Scientist: The starting design is a nanobody against a PAH domain of the yeast transcriptional regulator SIN3.

Target: RPLNVKDALSYLEQVKFQFSSRPDIYNLFLDIMKDFKSQAIDTPGVIERVSTLFRGYPILIQGFNTFLPQG

Starting binder: QVQLVESGGGMVQPGGSLRLSCAASGFTFSDYAMSWVRRAPGKGPEWVSTIEAGDDSTSYADSVKGRFTISRDNAKNTLYLQMNSLKPEDTALYYCTALRLEKLEGGYPFAFYWGQGTQVTVSS

In silico complex, binder last:
């Protein structure tokens, strides 16, 4: 099933908006995704890092499922 | 160096029209889904419209359907938004975004860029 660009964009804009005063947090998130793209970390690793980075923001942790496979 | 630069905003009366442009550089424009997103004063981001990479299929938020038209010119690396029948509710900072989703076995990493925005103000 194709990934919905609108849903991915909506999540990414939410993250950018939430951390507009904390660009360090936003940049760390982008670094995690860069490591994921380069396969320096695997799926459990990316989930752990995103969950840690967004501690206290459960909606952002849950929304990250947009970028994970089904199953 | 990636850049997205919006232009074409301004003040306009209700019922008027504006055409926004977004000039892109530093990435392969045709590989990216391009979108317009807006932020009204005191509100979070609201998706307006997307034009897909490849087949250029378009989609719109219900609030702008029939009034706004998104288009792209891949030869000029430029994204457009034609806005007709503007309403006071359309007042916002409009910015363009570029998104490419990678398909890997373990998930969908991405490349995501955004511009600084151009202001649209609709008032009597």
């Amino acid at each position: 099933r194709p990934l919905n660009v609108k849903d991915a964009l909506s999540y990414l804009e939410q993250v950018k908006f939430q951390f507009s005063s904390r660009p360090d947090i936003y940049n760390l998130f982008l670094d995690i995704m860069k490591d994921f793209k380069s396969q320096a970390i695997d799926t459990p690793g990316v989930i752990e890092r995103v969950s840690t980075l967004f501690r206290g923001y459960p909606i952002l942790i849950q929304g990250f499922n947009t970028f994970l496979p089904q199953g | 160096q990636v850049q997205l630069v919006e232009s074409g905003g301004g003040m306009v009366q209700p019922g008027g029209s504006l055409r926004l442009s977004c000039a892109a550089s530093g990435f392969t424009f045709s590989d990216y889904a391009m979108s317009w997103v807006r932020r009204a004063p005191g509100k979070g981001p609201e998706w307006v419209s997307t034009i897909e990479a490849g087949d250029d299929s378009t989609s719109y938020a219900d609030s702008v359907k029939g009034r706004f038209t998104i288009s792209r010119d891949n030869a000029k690396n430029t994204l457009y938004l034609q806005m007709n029948s503007l309403k006071p509710e359309d007042t916002a900072l409009y910015y363009c975004t570029a998104l490419r989703l990678e398909k890997l076995e373990g998930g969908y990493p991405f490349a995501f860029y955004w511009g600084q925005g151009t202001q649209v103000t609709v008032s009597s």

How does it sit?

Colleague: It lies across the target's helices, mainly using CDR3. Binder Phe110 nestles among target Leu12, Phe29, Leu30, Met33 and Phe67, while binder Glu102 forms a salt bridge with target Lys37. The framework reaches target Glu13, Lys16 and Phe17. Numbering is sequential along each chain, with no antibody scheme. All structures and binding outcomes here are computed predictions, not measurements.

Scientist: Does L101W make the association less stable?

Colleague: Yes, far less stable in the prediction. Binder Leu101 touches target Leu3, Ala8 and Phe67. The larger indole may not fit this version of the interface, but the variant cannot be placed reliably enough to tell.

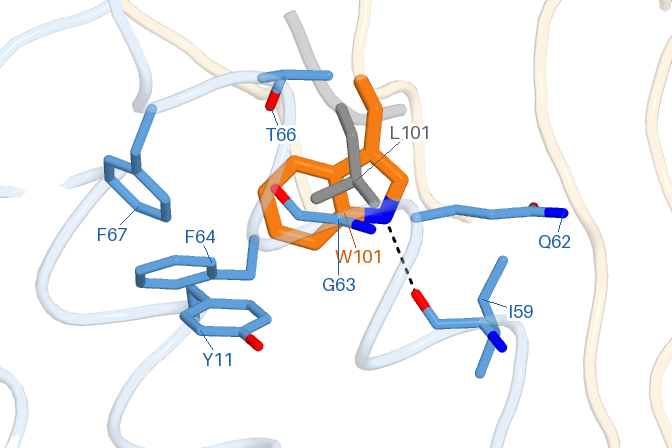
L101W near target Phe64 and Phe67, with the old binder overlaid on the new pose, the old side chain gray, the new orange and target residues blue. These views use one predicted model apiece and draw its polar contacts as dashes; the text counts only contacts that most of the models share.

Scientist: What does S35V+E102Q do to binding?

Colleague: Predicted binding becomes far weaker. Binder Ser35 only grazes target Leu9, and neutral Gln102 cannot keep the salt bridge to target Lys37. The new arrangement is uncertain, and either mutation could be responsible.

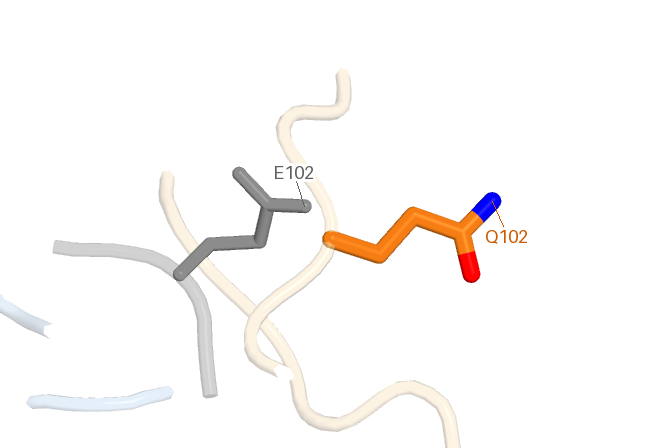
E102Q, with the old binder overlaid and no target residue close enough to draw.

Scientist: Should I worry about G107F+P109T?

Colleague: No, predicted binding is about the same. Binder Phe107 reaches target Phe36, Thr43 and Pro69, while Thr109 keeps proline's contact with target Lys37 but loses Phe36. Gains and losses may cancel. The parent sequence, meaning the best so far, changes only when a step improves on it.

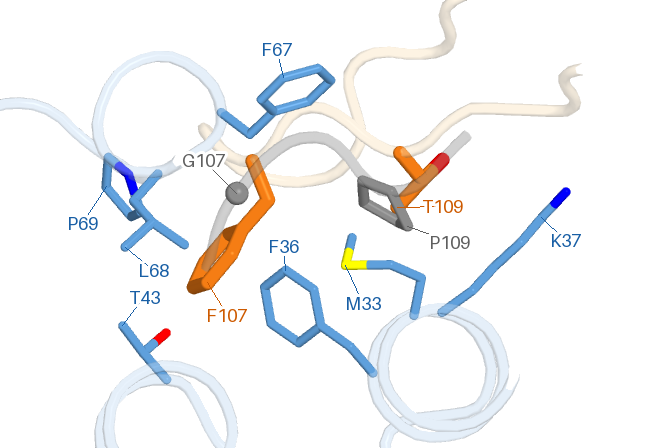
G107F+P109T beside target Phe36, Lys37, Thr43 and Pro69.

Scientist: Does L101I+P109M retain less affinity than the parent sequence?

Colleague: Yes, far less is predicted. Binder Pro109 rests against target Phe36 and Lys37. Methionine removes its backbone constraint, while isoleucine reshapes position 101, but no dependable structure separates their effects.

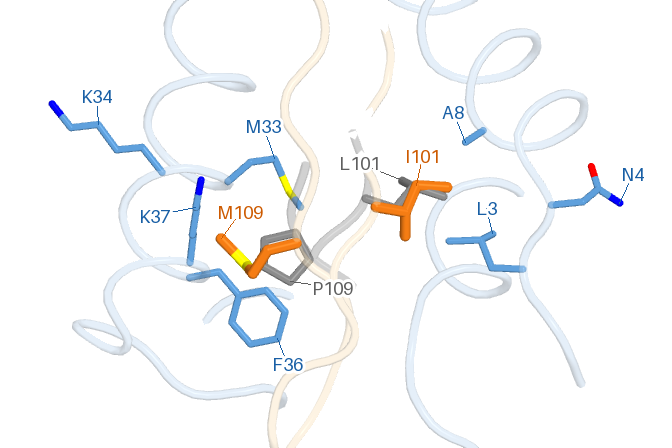
L101I+P109M with target Leu3, Ala8, Phe36 and Lys37.

Scientist: Which binds more tightly, Y108W+F110W or the parent sequence?

Colleague: The parent sequence, by a wide predicted margin. Binder Tyr108 shares a backbone hydrogen bond with target Phe67, and binder Phe110 occupies a hydrophobic patch. Larger rings may crowd these sites, though their placement is unresolved.

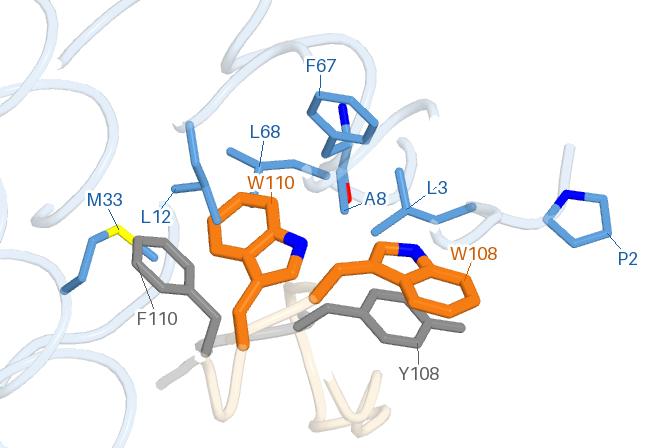
Y108W+F110W with target Leu3, Leu12, Met33 and Phe67.

Scientist: Is L99M+G106T a poorer binder?

Colleague: Yes, it is modelled as much poorer, with no trustworthy pose. Binder Leu99 contacts target Leu9, and binder Gly106 hydrogen-bonds through its backbone to target Thr43. Threonine might restrict a turn that glycine allows, but the methionine could also matter.

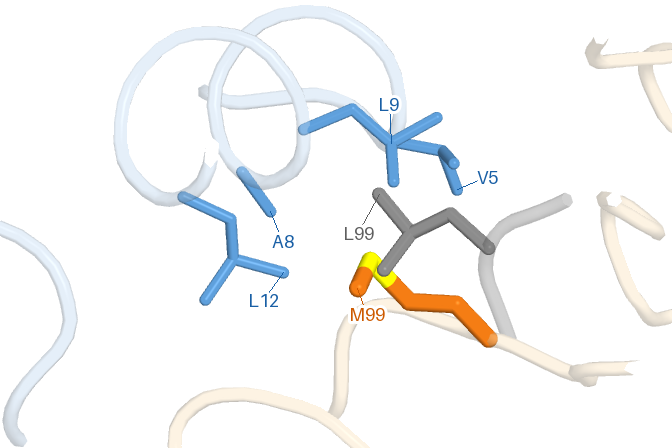
L99M with target Ala8, Leu9 and Leu12.

Scientist: Does A33M+G106L destabilize the association?

Colleague: Yes, greatly, according to the prediction. Small binder Ala33 sits against target Val5, and both mutations add bulk. Their contacts are uncertain. Losing Gly106 again accompanies a large drop, although neither step isolates it.

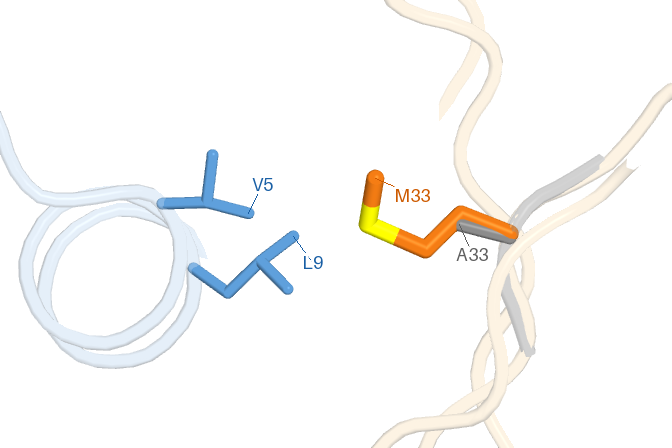
A33M near target Val5 and Leu9, with the old binder overlaid.

Scientist: What consequence does R100Y+E102Q have?

Colleague: Binding is expected to weaken. Binder Tyr100 lies against target Lys37 and removes a like charge beside it, but binder Gln102 gives up the salt bridge. Binder Tyr95 also loses its hydrogen bond to target Glu13. Those polar losses may outweigh the added packing.

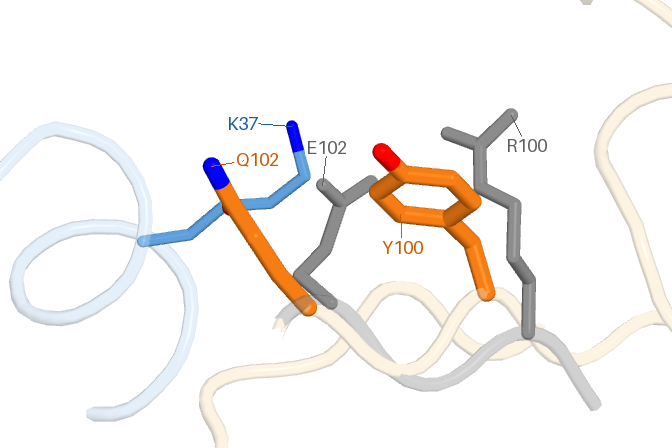
R100Y+E102Q beside target Lys37.

Scientist: Should I worry about G107M?

Colleague: No, it leaves predicted binding about level. Where glycine hardly reaches the target, methionine meets target Met33, Phe36, Val46, Phe64, Phe67 and Leu68. Losing framework contacts with target Glu13 and Phe17 may offset that hydrophobic gain.

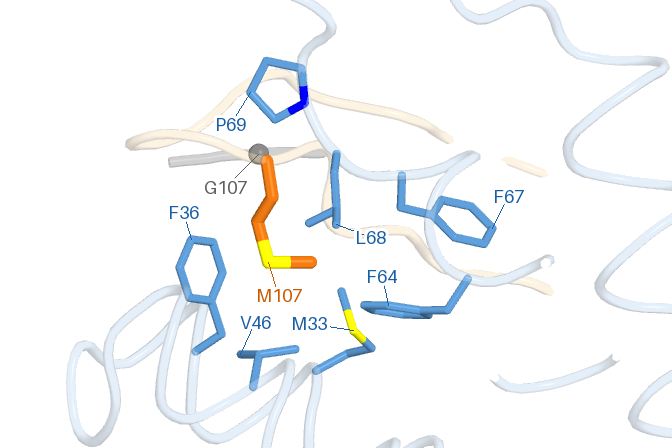
G107M among target Met33, Phe36, Val46 and Phe64.

Scientist: Does E52F+P109I retain less affinity?

Colleague: Yes, computed affinity is far lower. Binder Glu52, beside target Val5, becomes a bulky aromatic, and the proline beside target Phe36 becomes a branched residue. Without a credible pose, the cause stays open.

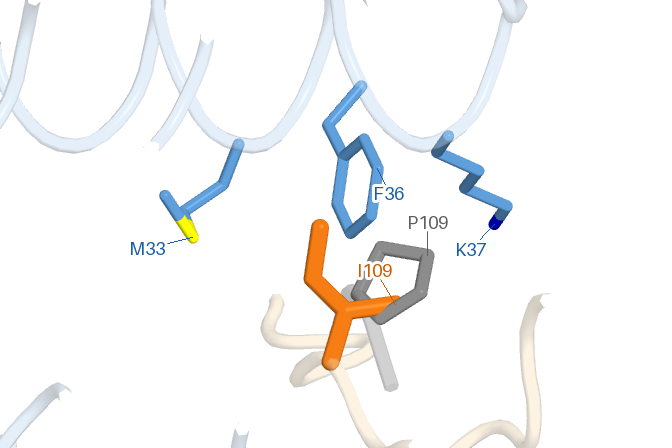
P109I beside target Met33, Phe36 and Lys37.

Scientist: Between Y108T+F110M and the parent sequence, which binds more tightly?

Colleague: The prediction strongly favors the parent sequence. The variant, whose placement is unclear, loses both rings that meet target Phe67. Since enlarging this pair also fares badly, its original shapes probably matter.

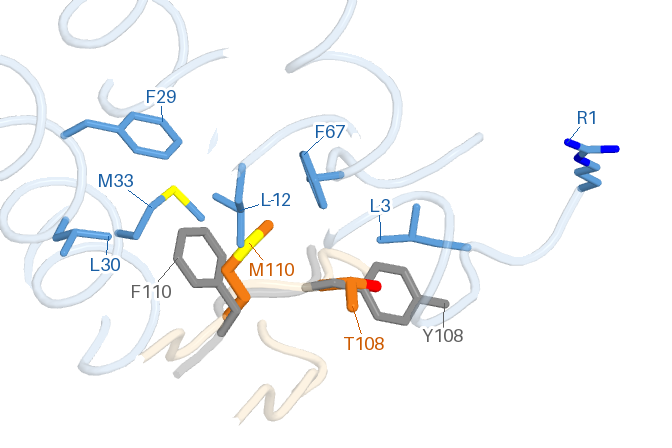
Y108T+F110M with target Leu3, Phe29, Met33 and Phe67.

Scientist: Is G107I a poorer binder?

Colleague: Yes, far poorer in the model, which cannot settle its contacts. Position 107 tolerates methionine, and phenylalanine alongside P109T, so size alone seems an unlikely cause. Isoleucine's branch next to the backbone may strain the loop.

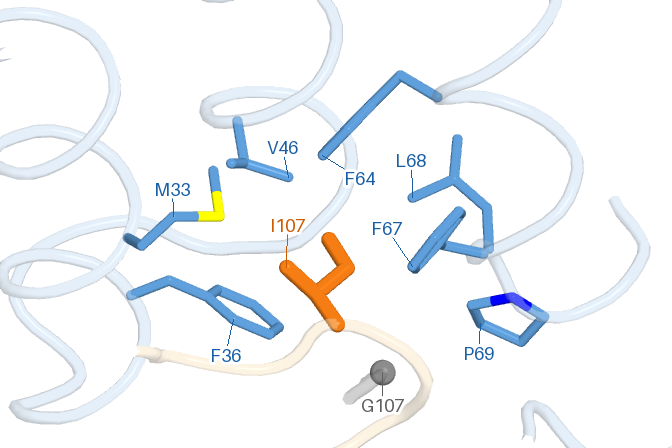
G107I with target Phe36, Val46 and Leu68.

Scientist: Does E105R+G107M make the association less stable?

Colleague: No, it is predicted to be more stable, and this becomes the parent sequence. Binder Glu105 only brushes target Pro69, whereas Arg105 lies along target Phe36 and hydrogen-bonds to its backbone. Met107 again fills the hydrophobic site, though binder Glu102 loses its salt bridge. Since G107M alone changes little, arginine appears to supply the gain, at least with methionine present.

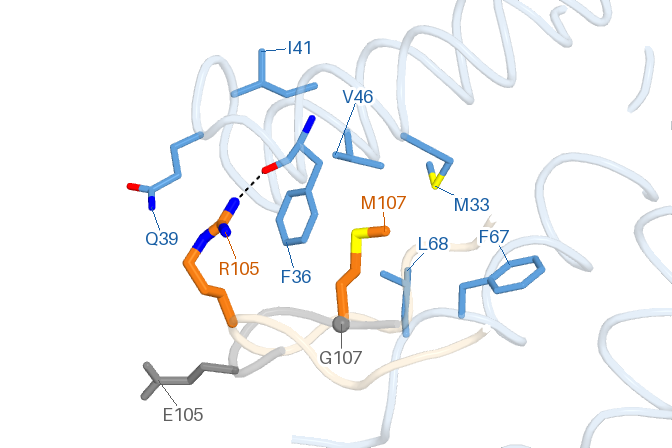
E105R+G107M with target Met33, Phe36, Gln39 and Val46.

Scientist: What does T50Q+Y108N do to binding?

Colleague: Predicted binding hardly changes, so neither mutation is kept. Binder Gln50 makes fuller contact with target Val5 than threonine does. Binder Asn108 loses target Pro69 but preserves the backbone bond to Phe67, suggesting that this bond matters more here than the ring.

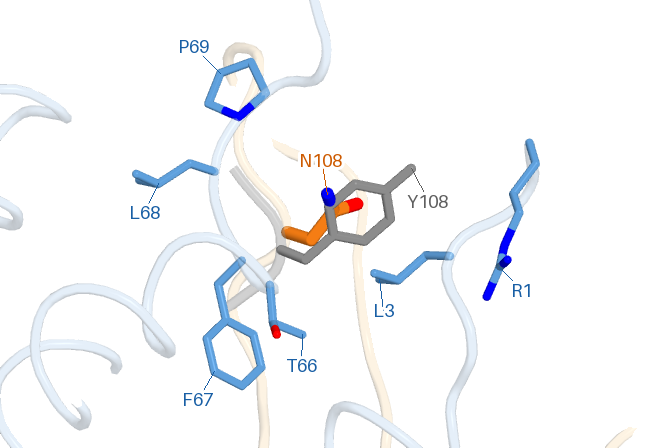
Y108N with target Leu3, Phe67 and Pro69.

Scientist: Should I worry about A111D?

Colleague: No, it slightly enhances predicted binding and joins the parent sequence. Binder Ala111 scarcely meets target Lys37, whereas aspartate forms a salt bridge with it. That plausibly replaces the charge pairing that binder Glu102 no longer provides.

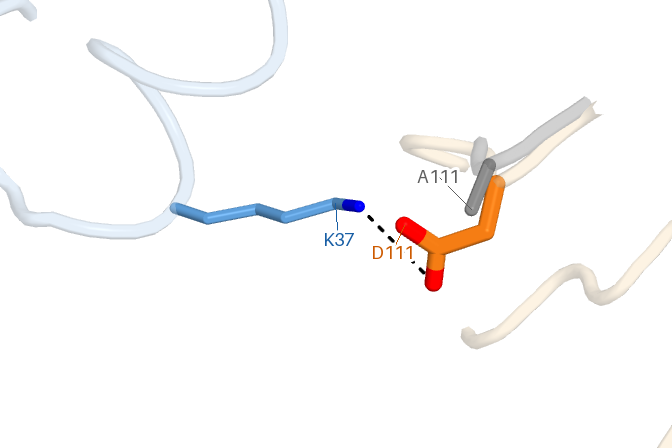
A111D beside target Lys37.

Scientist: Does E52N+L101W retain less affinity than the parent sequence?

Colleague: No, it holds slightly more in the prediction, and both mutations carry forward. Binder Asn52 eases away from target Val5. Binder Trp101 keeps leucine's contacts with target Val5 and Ala8, exchanging Leu3 and Phe67 for Asn4. L101W alone is very costly in the starting design, so its effect seems to depend on context. Either Asn52 or the altered CDR3 might help accommodate it.

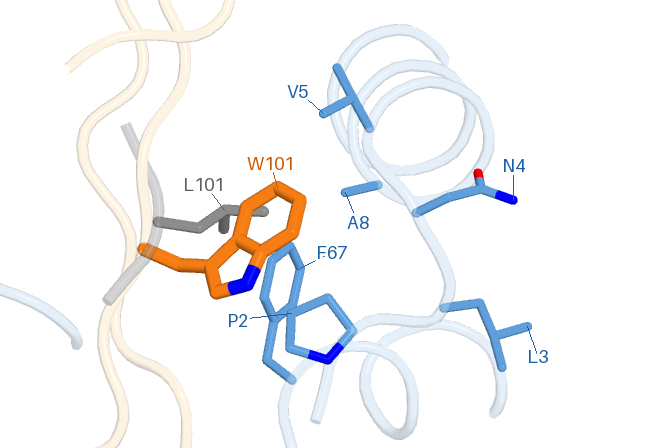
L101W with target Asn4, Val5 and Ala8.

Scientist: Which binds more tightly, N52E+F112Y or the parent sequence?

Colleague: Neither, as they are modelled about equal, so the parent sequence stays. Binder Tyr112 keeps phenylalanine's contacts with target Leu9 and Leu12 and adds a hydrogen bond to Glu13, but some hydrophobic contacts elsewhere disappear. Binder position 52 remains marginal, which suggests Trp101 does not strictly need Asn52.

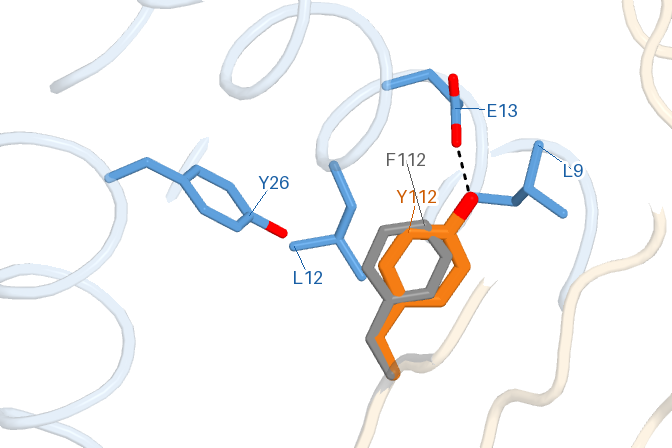
F112Y with target Leu9, Leu12 and Glu13.

Scientist: Which design ranks best overall?

Colleague: The one carrying E52N+L101W+E105R+G107M+A111D. Its predicted binding is far better than the starting design's, with moderate confidence in the interface.

Final binder: QVQLVESGGGMVQPGGSLRLSCAASGFTFSDYAMSWVRRAPGKGPEWVSTINAGDDSTSYADSVKGRFTISRDNAKNTLYLQMNSLKPEDTALYYCTALRWEKLRGMYPFDFYWGQGTQVTVSS

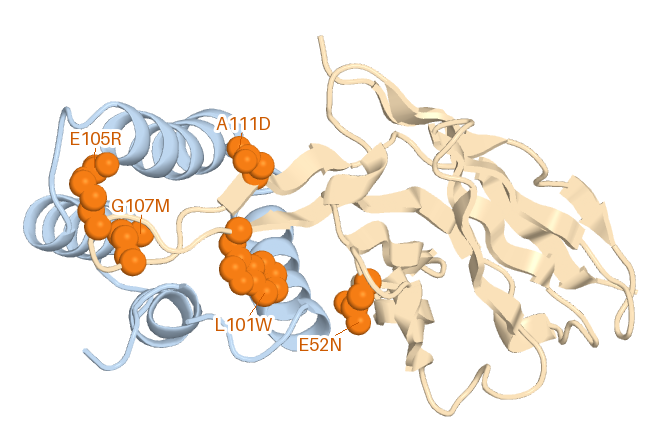
The final complex, with the target pale blue, the binder pale orange and side chains that differ from the start as orange spheres.

Scientist: What does this target want from a binder?

Colleague: The predictions favor hydrophobic CDR3 side chains against its helices: Phe110 near target Leu12, Phe29 and Met33, Leu99 and Phe112 over target Leu9, and room for flexible Met107 near target Val46. Around them, they favor binder Arg105 bonding to the backbone of target Phe36, an acidic residue at 111 for target Lys37, and a backbone bond from position 108 to target Phe67. In the binder's framework, Tyr95 bonds to target Glu13 and Trp114 covers target Lys16 and Tyr26.

They disfavor isoleucine at binder position 107 and accept Trp101 only alongside other mutations. Replacing binder Gly106 or Phe110 also looks risky, as do methionine and isoleucine at 109, though that evidence comes entirely from paired mutations.